The target is the BolA protein from Pasteurellaceae.

Target sequence: MEPKQIEEILVAALDADEIHVQGEGSHFGVIVVSDSIAALSPVKRQQVVYAPLTERDLFATGAIHALTIKVFSKEKWKNERLLNMVG

Starting nanobody binder, numbered sequentially along the chain: QVQLVESGGGLVQAGGSLRLSCAASGRTSSIIMMGWFRQAPGKEREFVAAIYWDDGSTYYADSVKGRFTISRDNAKNTVYLQMNSLKPEDTAVYYCAAEVARSRRKPISSDVYWGQGTQVTVSS

In silico complex, binder last:
């Protein structure tokens, strides 16, 4: 599964300002920039991001084996983006 | 696709100054930010300075605050790094980076483009 495929799903499903997906094979990291999602509890943030992927059976089929999710408010992302670029 | 070309690196004595330039070409209409990163031998690449393209806000690593100034020329899609009071620990390859949006509508996603790097060497 390619990062862009996950990105397109999340772009269509989430109320967010930015979505960044990286990874390879079946291991992926997702960054969601959204004040509304960032205001949710940590558990609820996870559930919101998982839902559109689970609806497409991406975990059940093994297309996604591991998923790391980070959620930032717009303000917090301004500095975190710079840290994310070092890689 | 975006291409980044750095210039202005070189050898300078401690306490001296250099000015780096980075020109972006190609599909540059959706630049989110441009900035500078550096990598010394045996070390990981680290953030130096960045400027957001929309409002011009700037960000600096603590190690360079007060000594380095980032600026831009939007018409030329060019970013500059003025490096003053240079120290031997500033010796590194300096890389220009640009983050470019793929879409104009939210949620946006983006790509990061890197230049080939320009060497800055500060002798004591």
């Amino acid at each position: 599964m390619e990062p862009k495929q996950i990105e397109e799903i999340l772009v269509a499903a989430l109320d967010a300002d930015e979505i960044h997906v990286q990874g390879e094979g079946s291991h992926f990291g997702v960054i969601v920039v959204s004040d509304s999602i960032a205001a949710l509890s940590p558990v609820k943030r996870q559930q919101v991001v998982y839902a559109p992927l689970t609806e497409r059976d991406l975990f059940a089929t093994g297309a996604i084996h591991a998923l790391t999710i980070k959620v930032f408010s717009k303000e917090k992302w301004k500095n975190e983006r710079l840290l994310n670029m070092v890689g | 696709q975006v291409q980044l070309v750095e210039s202005g690196g070189g050898l300078v004595q401690a306490g001296g100054s250099l000015r780096l330039s980075c020109a972006a070409s190609g599909r540059t209409s959706s630049i989110i930010m441009m900035g500078w990163f550096r990598q010394a031998p045996g070390k990981e690449r680290e953030f130096v300075a960045a400027i957001y393209w929309d409002d011009g806000s700037t960000y600096y690593a603590d190690s360079v605050k007060g000594r380095f100034t980032i600026s831009r020329d939007n018409a030329k899609n060019t970013v500059y790094l003025q490096m003053n009071s240079l120290k031997p620990e500033d010796t590194a390859v300096y890389y220009c980076a640009a983050e470019v949006a793929r879409s104009r509508r939210k949620p946006i996603s983006s790509d990061v483009y890197w230049g080939q790097g320009t060497q800055v060497t500060v002798s004591s």

All structures and binding effects here were computed, and none was measured in an experiment.

The first candidate was M33L/E99R/P107T. Binder M33 in CDR1 had touched target M85, while in CDR3, E99 had paired with target R81 and P107 had nestled against target V11, A16, E18 and I19. The swaps were predicted to strongly disfavor complex formation. No reliable pose emerged. Arginine may have repelled R81, though no swap could be blamed individually.

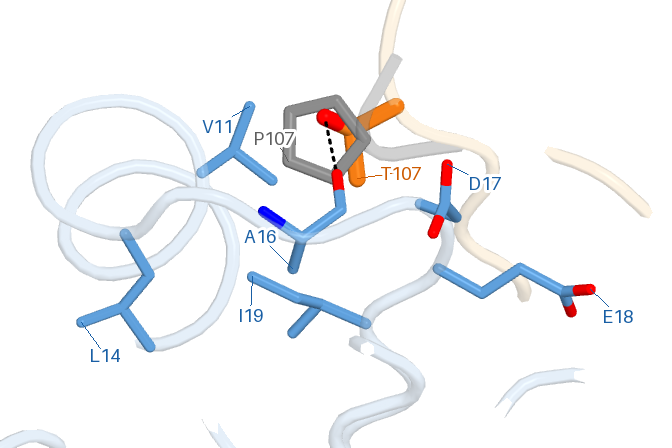
P107T near target V11, A16, E18 and I19, with the old side chain gray, the new one orange and target residues blue. Dashes in these pictures mark polar contacts in a single prediction; the text follows the consensus of the predictions, so the two can differ.

S110N changed a CDR3 serine that had grazed target H20. The predicted verdict for binding was severe impairment. The model could not place the binder with confidence, and so faint an original contact did not explain the loss.

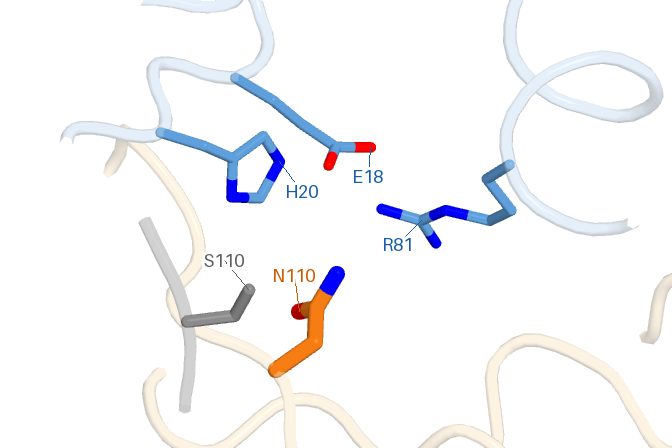
S110N beside target E18, H20 and R81.

Y52W replaced a CDR2 tyrosine that had hydrogen-bonded to the target's K78 backbone and to R81, also leaning against the latter. The computed outcome for target engagement was a large loss. The pose became uncertain, perhaps because tryptophan was bulkier and could not reproduce those bonds.

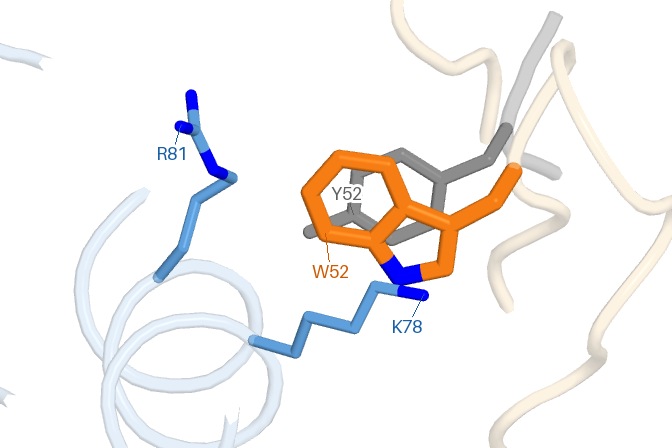
Y52W beside target K78 and R81.

Y52S/Y59G/K106R altered that tyrosine, CDR2's Y59, which had rested on target L82, and CDR3's K106, which had formed a salt bridge with target D17. Predicted affinity was lower than the baseline's. There was no dependable pose; removing both aromatic rings plausibly left the target helix poorly covered.

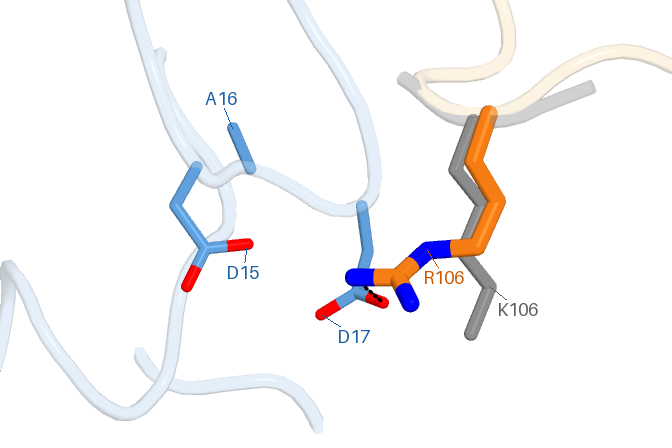
K106R near target D15, A16 and D17.

P107V changed only the proline lying against target V11, A16, E18 and I19. It likely disfavored complex formation. No convincing arrangement was found. Since valine is also nonpolar, proline's ring shape or backbone restraint probably mattered.

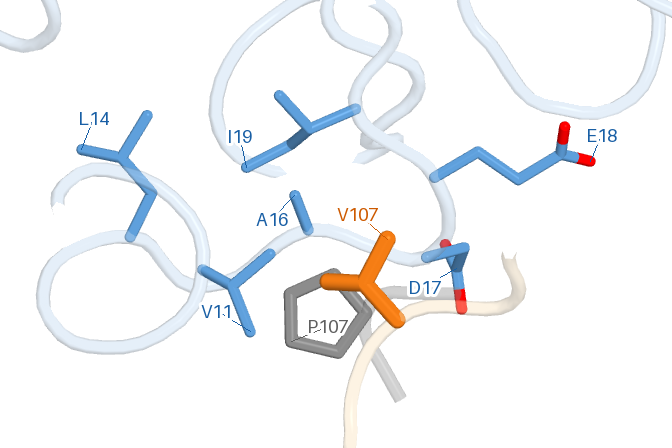
P107V among target V11, A16, E18 and I19.

Y59S/E99Y/I108H altered the binder's contacts with target L82 and R81, along with CDR3's I108, which had touched target E18 and bonded backbone to backbone with D17 and I19. Binding was expected to be greatly impaired. The complex could not be modelled reliably, possibly reflecting the removal of both an aromatic contact and a salt bridge.

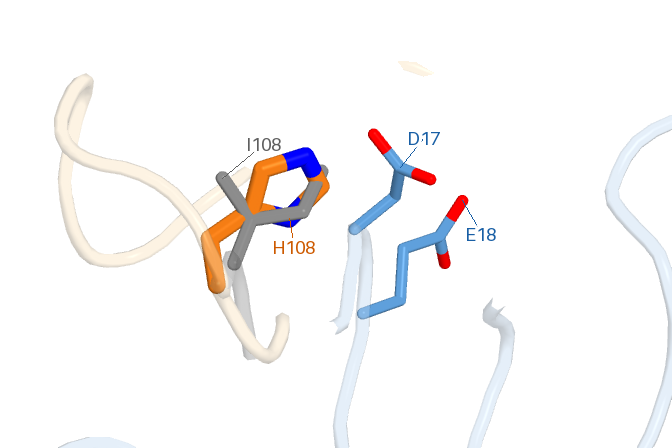
I108H beside target D17 and E18.

S109T replaced a CDR3 serine that had touched and hydrogen-bonded to target E7. The predicted outcome was improved engagement, and this candidate became the baseline. Threonine kept the contact without the hydrogen bond, and binder R102 no longer sat near the like-charged target K4. The added methyl group may have improved the fit or steadied the loop.

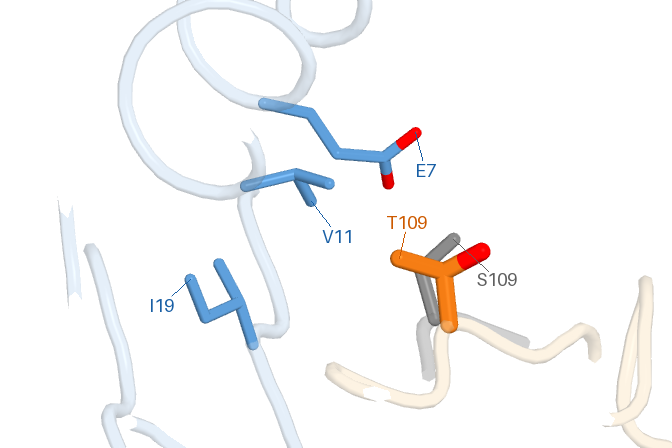
S109T near target E7, V11 and I19.

Y59R/P107R/I108V changed the binder residues covering target L82, the patch around V11, and the strand at D17 to I19. Computed affinity fell far below the baseline's. Binder R59 gained a hydrogen bond to target N79, and D54 a salt bridge to K78. However, R107 only skimmed target D17, V108 lost the backbone bond to I19, and the binder's salt bridges to E7 and D17 disappeared, as did Y52's hydrogen bond to R81. The new polar contacts apparently could not compensate for a loosened CDR3.

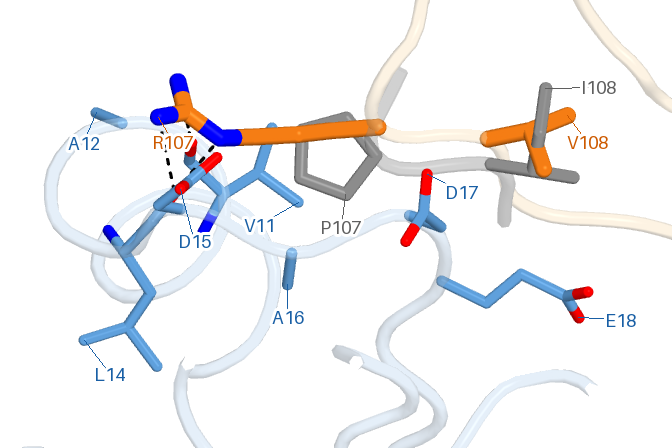
P107R/I108V near target V11, A16, D17 and E18.

I108Y replaced the isoleucine that had touched target E18 and paired with the strand. It likely left complex formation about unchanged. Tyrosine retained the backbone bonds to target D17 and I19 but lost the E18 contact, while binder Y59 reached target K78. The backbone seemed to matter more here than the side chain.

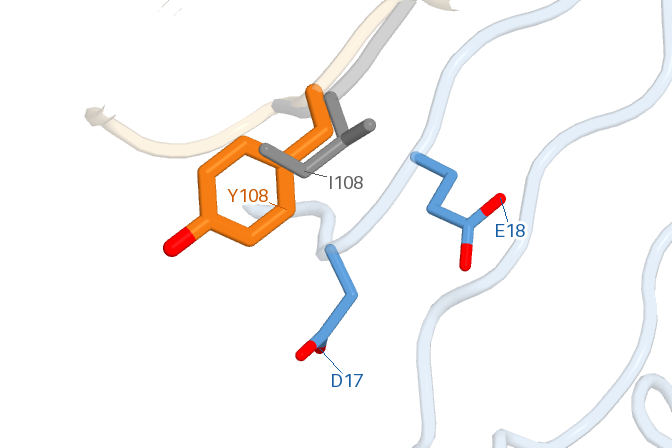
I108Y beside target D17 and E18.

In S57D/R102L/P107I, CDR2's S57 had brushed target K78, CDR3's R102 had paired with target E7, and P107 had covered the V11 patch. The modelled verdict was severe impairment. No trustworthy pose remained. Losing the proline and a salt bridge were both plausible causes.

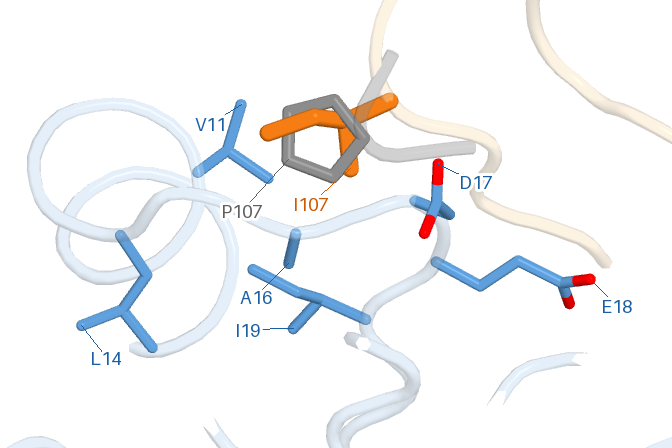
P107I among target V11, A16, E18 and I19.

I32L/Y59H/S110E changed CDR1's I32, marginally in contact with target R81, Y59 on target L82, and S110, which in this baseline hydrogen-bonded to target H20. Predicted engagement suffered a large loss. Placement was again uncertain. Glutamate may have been unwelcome near target E18, but its effect was not isolated.

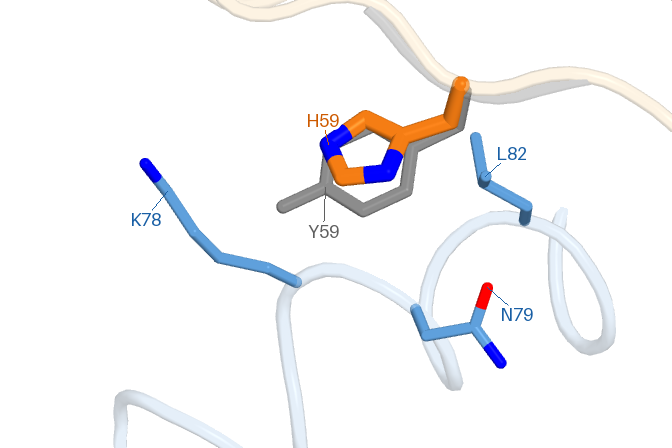
Y59H near target K78, N79 and L82, with the variant laid onto the earlier design's pose.

S110A removed just the hydroxyl that had bonded to target H20. Predicted affinity was lower than the baseline's. Alanine made only glancing contact with the histidine, and binder R102 again approached target K4. The serine's hydroxyl had probably been useful.

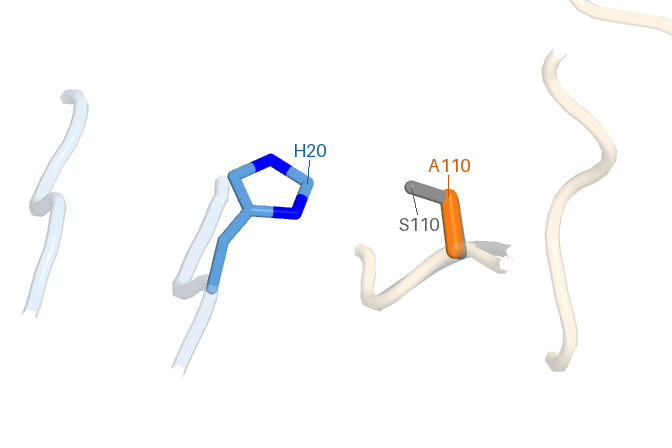
S110A beside target H20.

S110T changed the same hydrogen-bonding serine. It likely favored complex formation, and was carried forward alongside S109T. Threonine settled against target H20, and binder S57 gained a hydrogen bond to target K78, although R102 again lay near K4. A small hydroxyl-bearing side chain with an extra methyl seemed to suit this site.

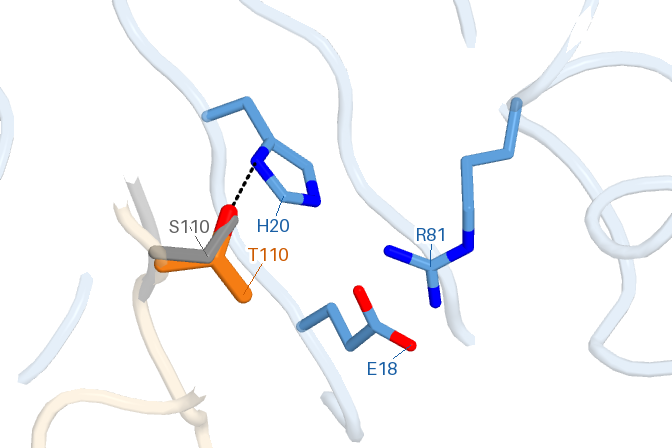
S110T beside target E18, H20 and R81.

Y52F removed the hydroxyl from a tyrosine that now both leaned on and hydrogen-bonded to target K78 and R81. Binding was predicted to be impaired. Phenylalanine touched target R81 and L82 but lost the hydrogen bonds and the K78 contact, apparently a poor trade with these neighboring binder residues.

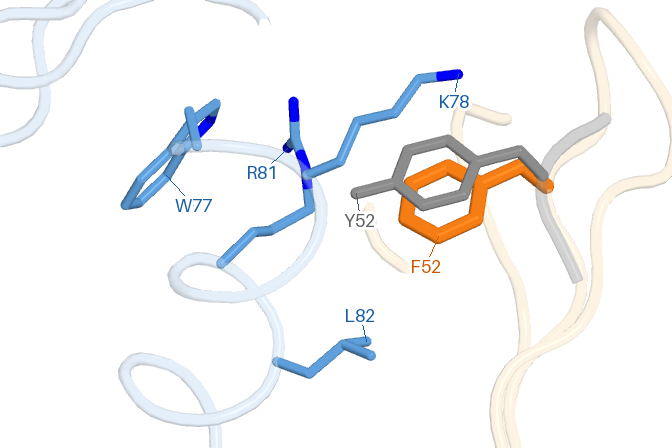
Y52F near target K78, R81 and L82.

I32A/Y52Q/D55W changed the binder's faint I32 contact with target R81, the same tyrosine, and CDR2's D55, which had formed a salt bridge with target K78. The computed outcome was a large loss of engagement. No credible pose was obtained, perhaps because K78 lost both an aromatic neighbor and a charge partner.

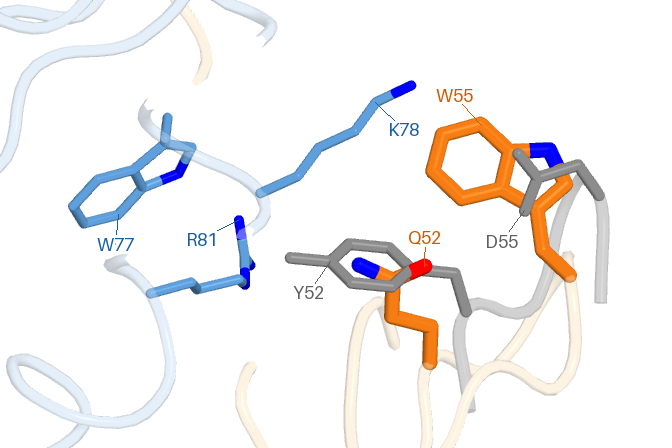
Y52Q/D55W near target W77, K78 and R81.

M33F/Y52F/Y59I changed the binder's methionine on target M85, its tyrosine bonded to K78 and R81, and its tyrosine on L82. Predicted affinity was higher, making this the new baseline. Binder F33 spanned target R81, L82 and M85, F52 lay against K78 and R81, and I59 touched K78 and L82. Framework W114 also reached target M85. Y52F had been unfavorable alone, so its companions presumably compensated, building a broader nonpolar surface over the helix, including the hydrocarbon stems of lysine and arginine. Their individual contributions remained unknown.

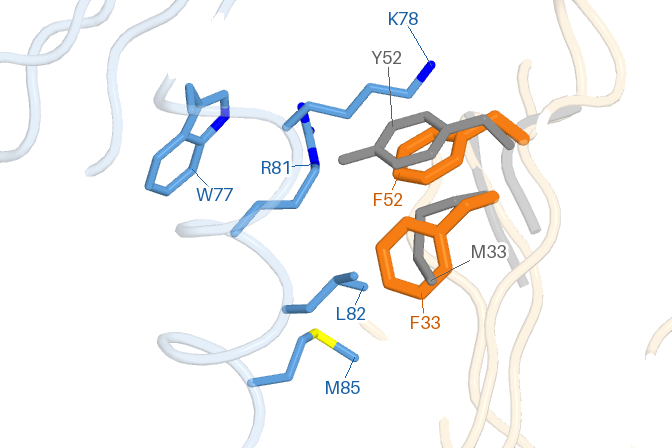
Y52F/M33F near target K78, R81, L82 and M85.

In I59V/K106A/T110I, binder I59 had touched target K78 and L82, K106 had paired with D17, and T110 now both contacted and hydrogen-bonded to H20. These swaps likely disfavored complex formation. Binder V59, F52 and S57 all lost their hold on target K78, A106 touched D17 without a salt bridge, and I110 touched H20 without a hydrogen bond. Any of these losses could have contributed.

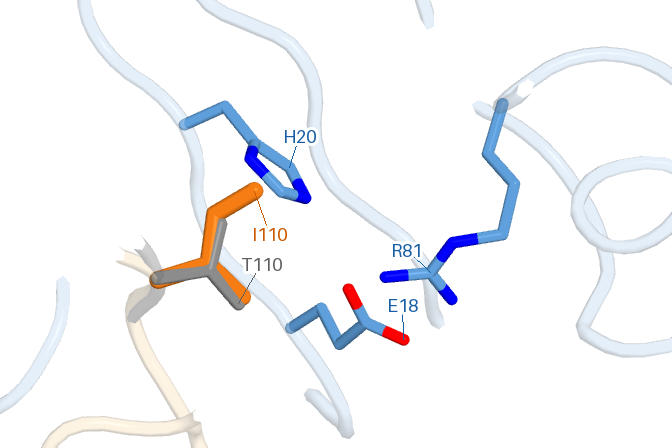
T110I beside target E18, H20 and R81.

The best design overall carried M33F/Y52F/Y59I/S109T/S110T. It had a confidently modelled interface and was predicted to bind far better than the starting nanobody.

Final sequence: QVQLVESGGGLVQAGGSLRLSCAASGRTSSIIFMGWFRQAPGKEREFVAAIFWDDGSTIYADSVKGRFTISRDNAKNTVYLQMNSLKPEDTAVYYCAAEVARSRRKPITTDVYWGQGTQVTVSS

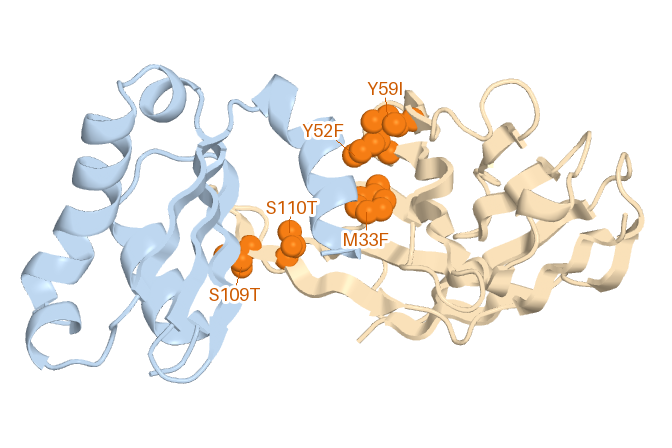
The whole final complex, with the target pale blue, the binder pale orange and side chains differing from the start as orange spheres.

The predictions favored a binder that held two regions of the target. On the helix bearing K78, R81, L82 and M85, they favored nonpolar coverage from binder F33, F52 and I59, introduced together and supported by framework F37, F47 and W114. Around that surface, binder D55 and S57 met target K78, and E99 paired with R81.

At the target's D17 to H20 strand and the neighboring helix, the predictions favored proline at binder position 107, backbone pairing at 108, where isoleucine and tyrosine both served, and threonines at 109 and 110. Positively charged R102 and K106 complemented target E7 and D17.

The clearest swaps to avoid were valine for P107, asparagine or alanine at 110, and tryptophan or an unaccompanied phenylalanine at 52. Every candidate that replaced P107 or a salt-bridging residue was predicted to bind worse, although the charged residues were only ever changed in combination with others.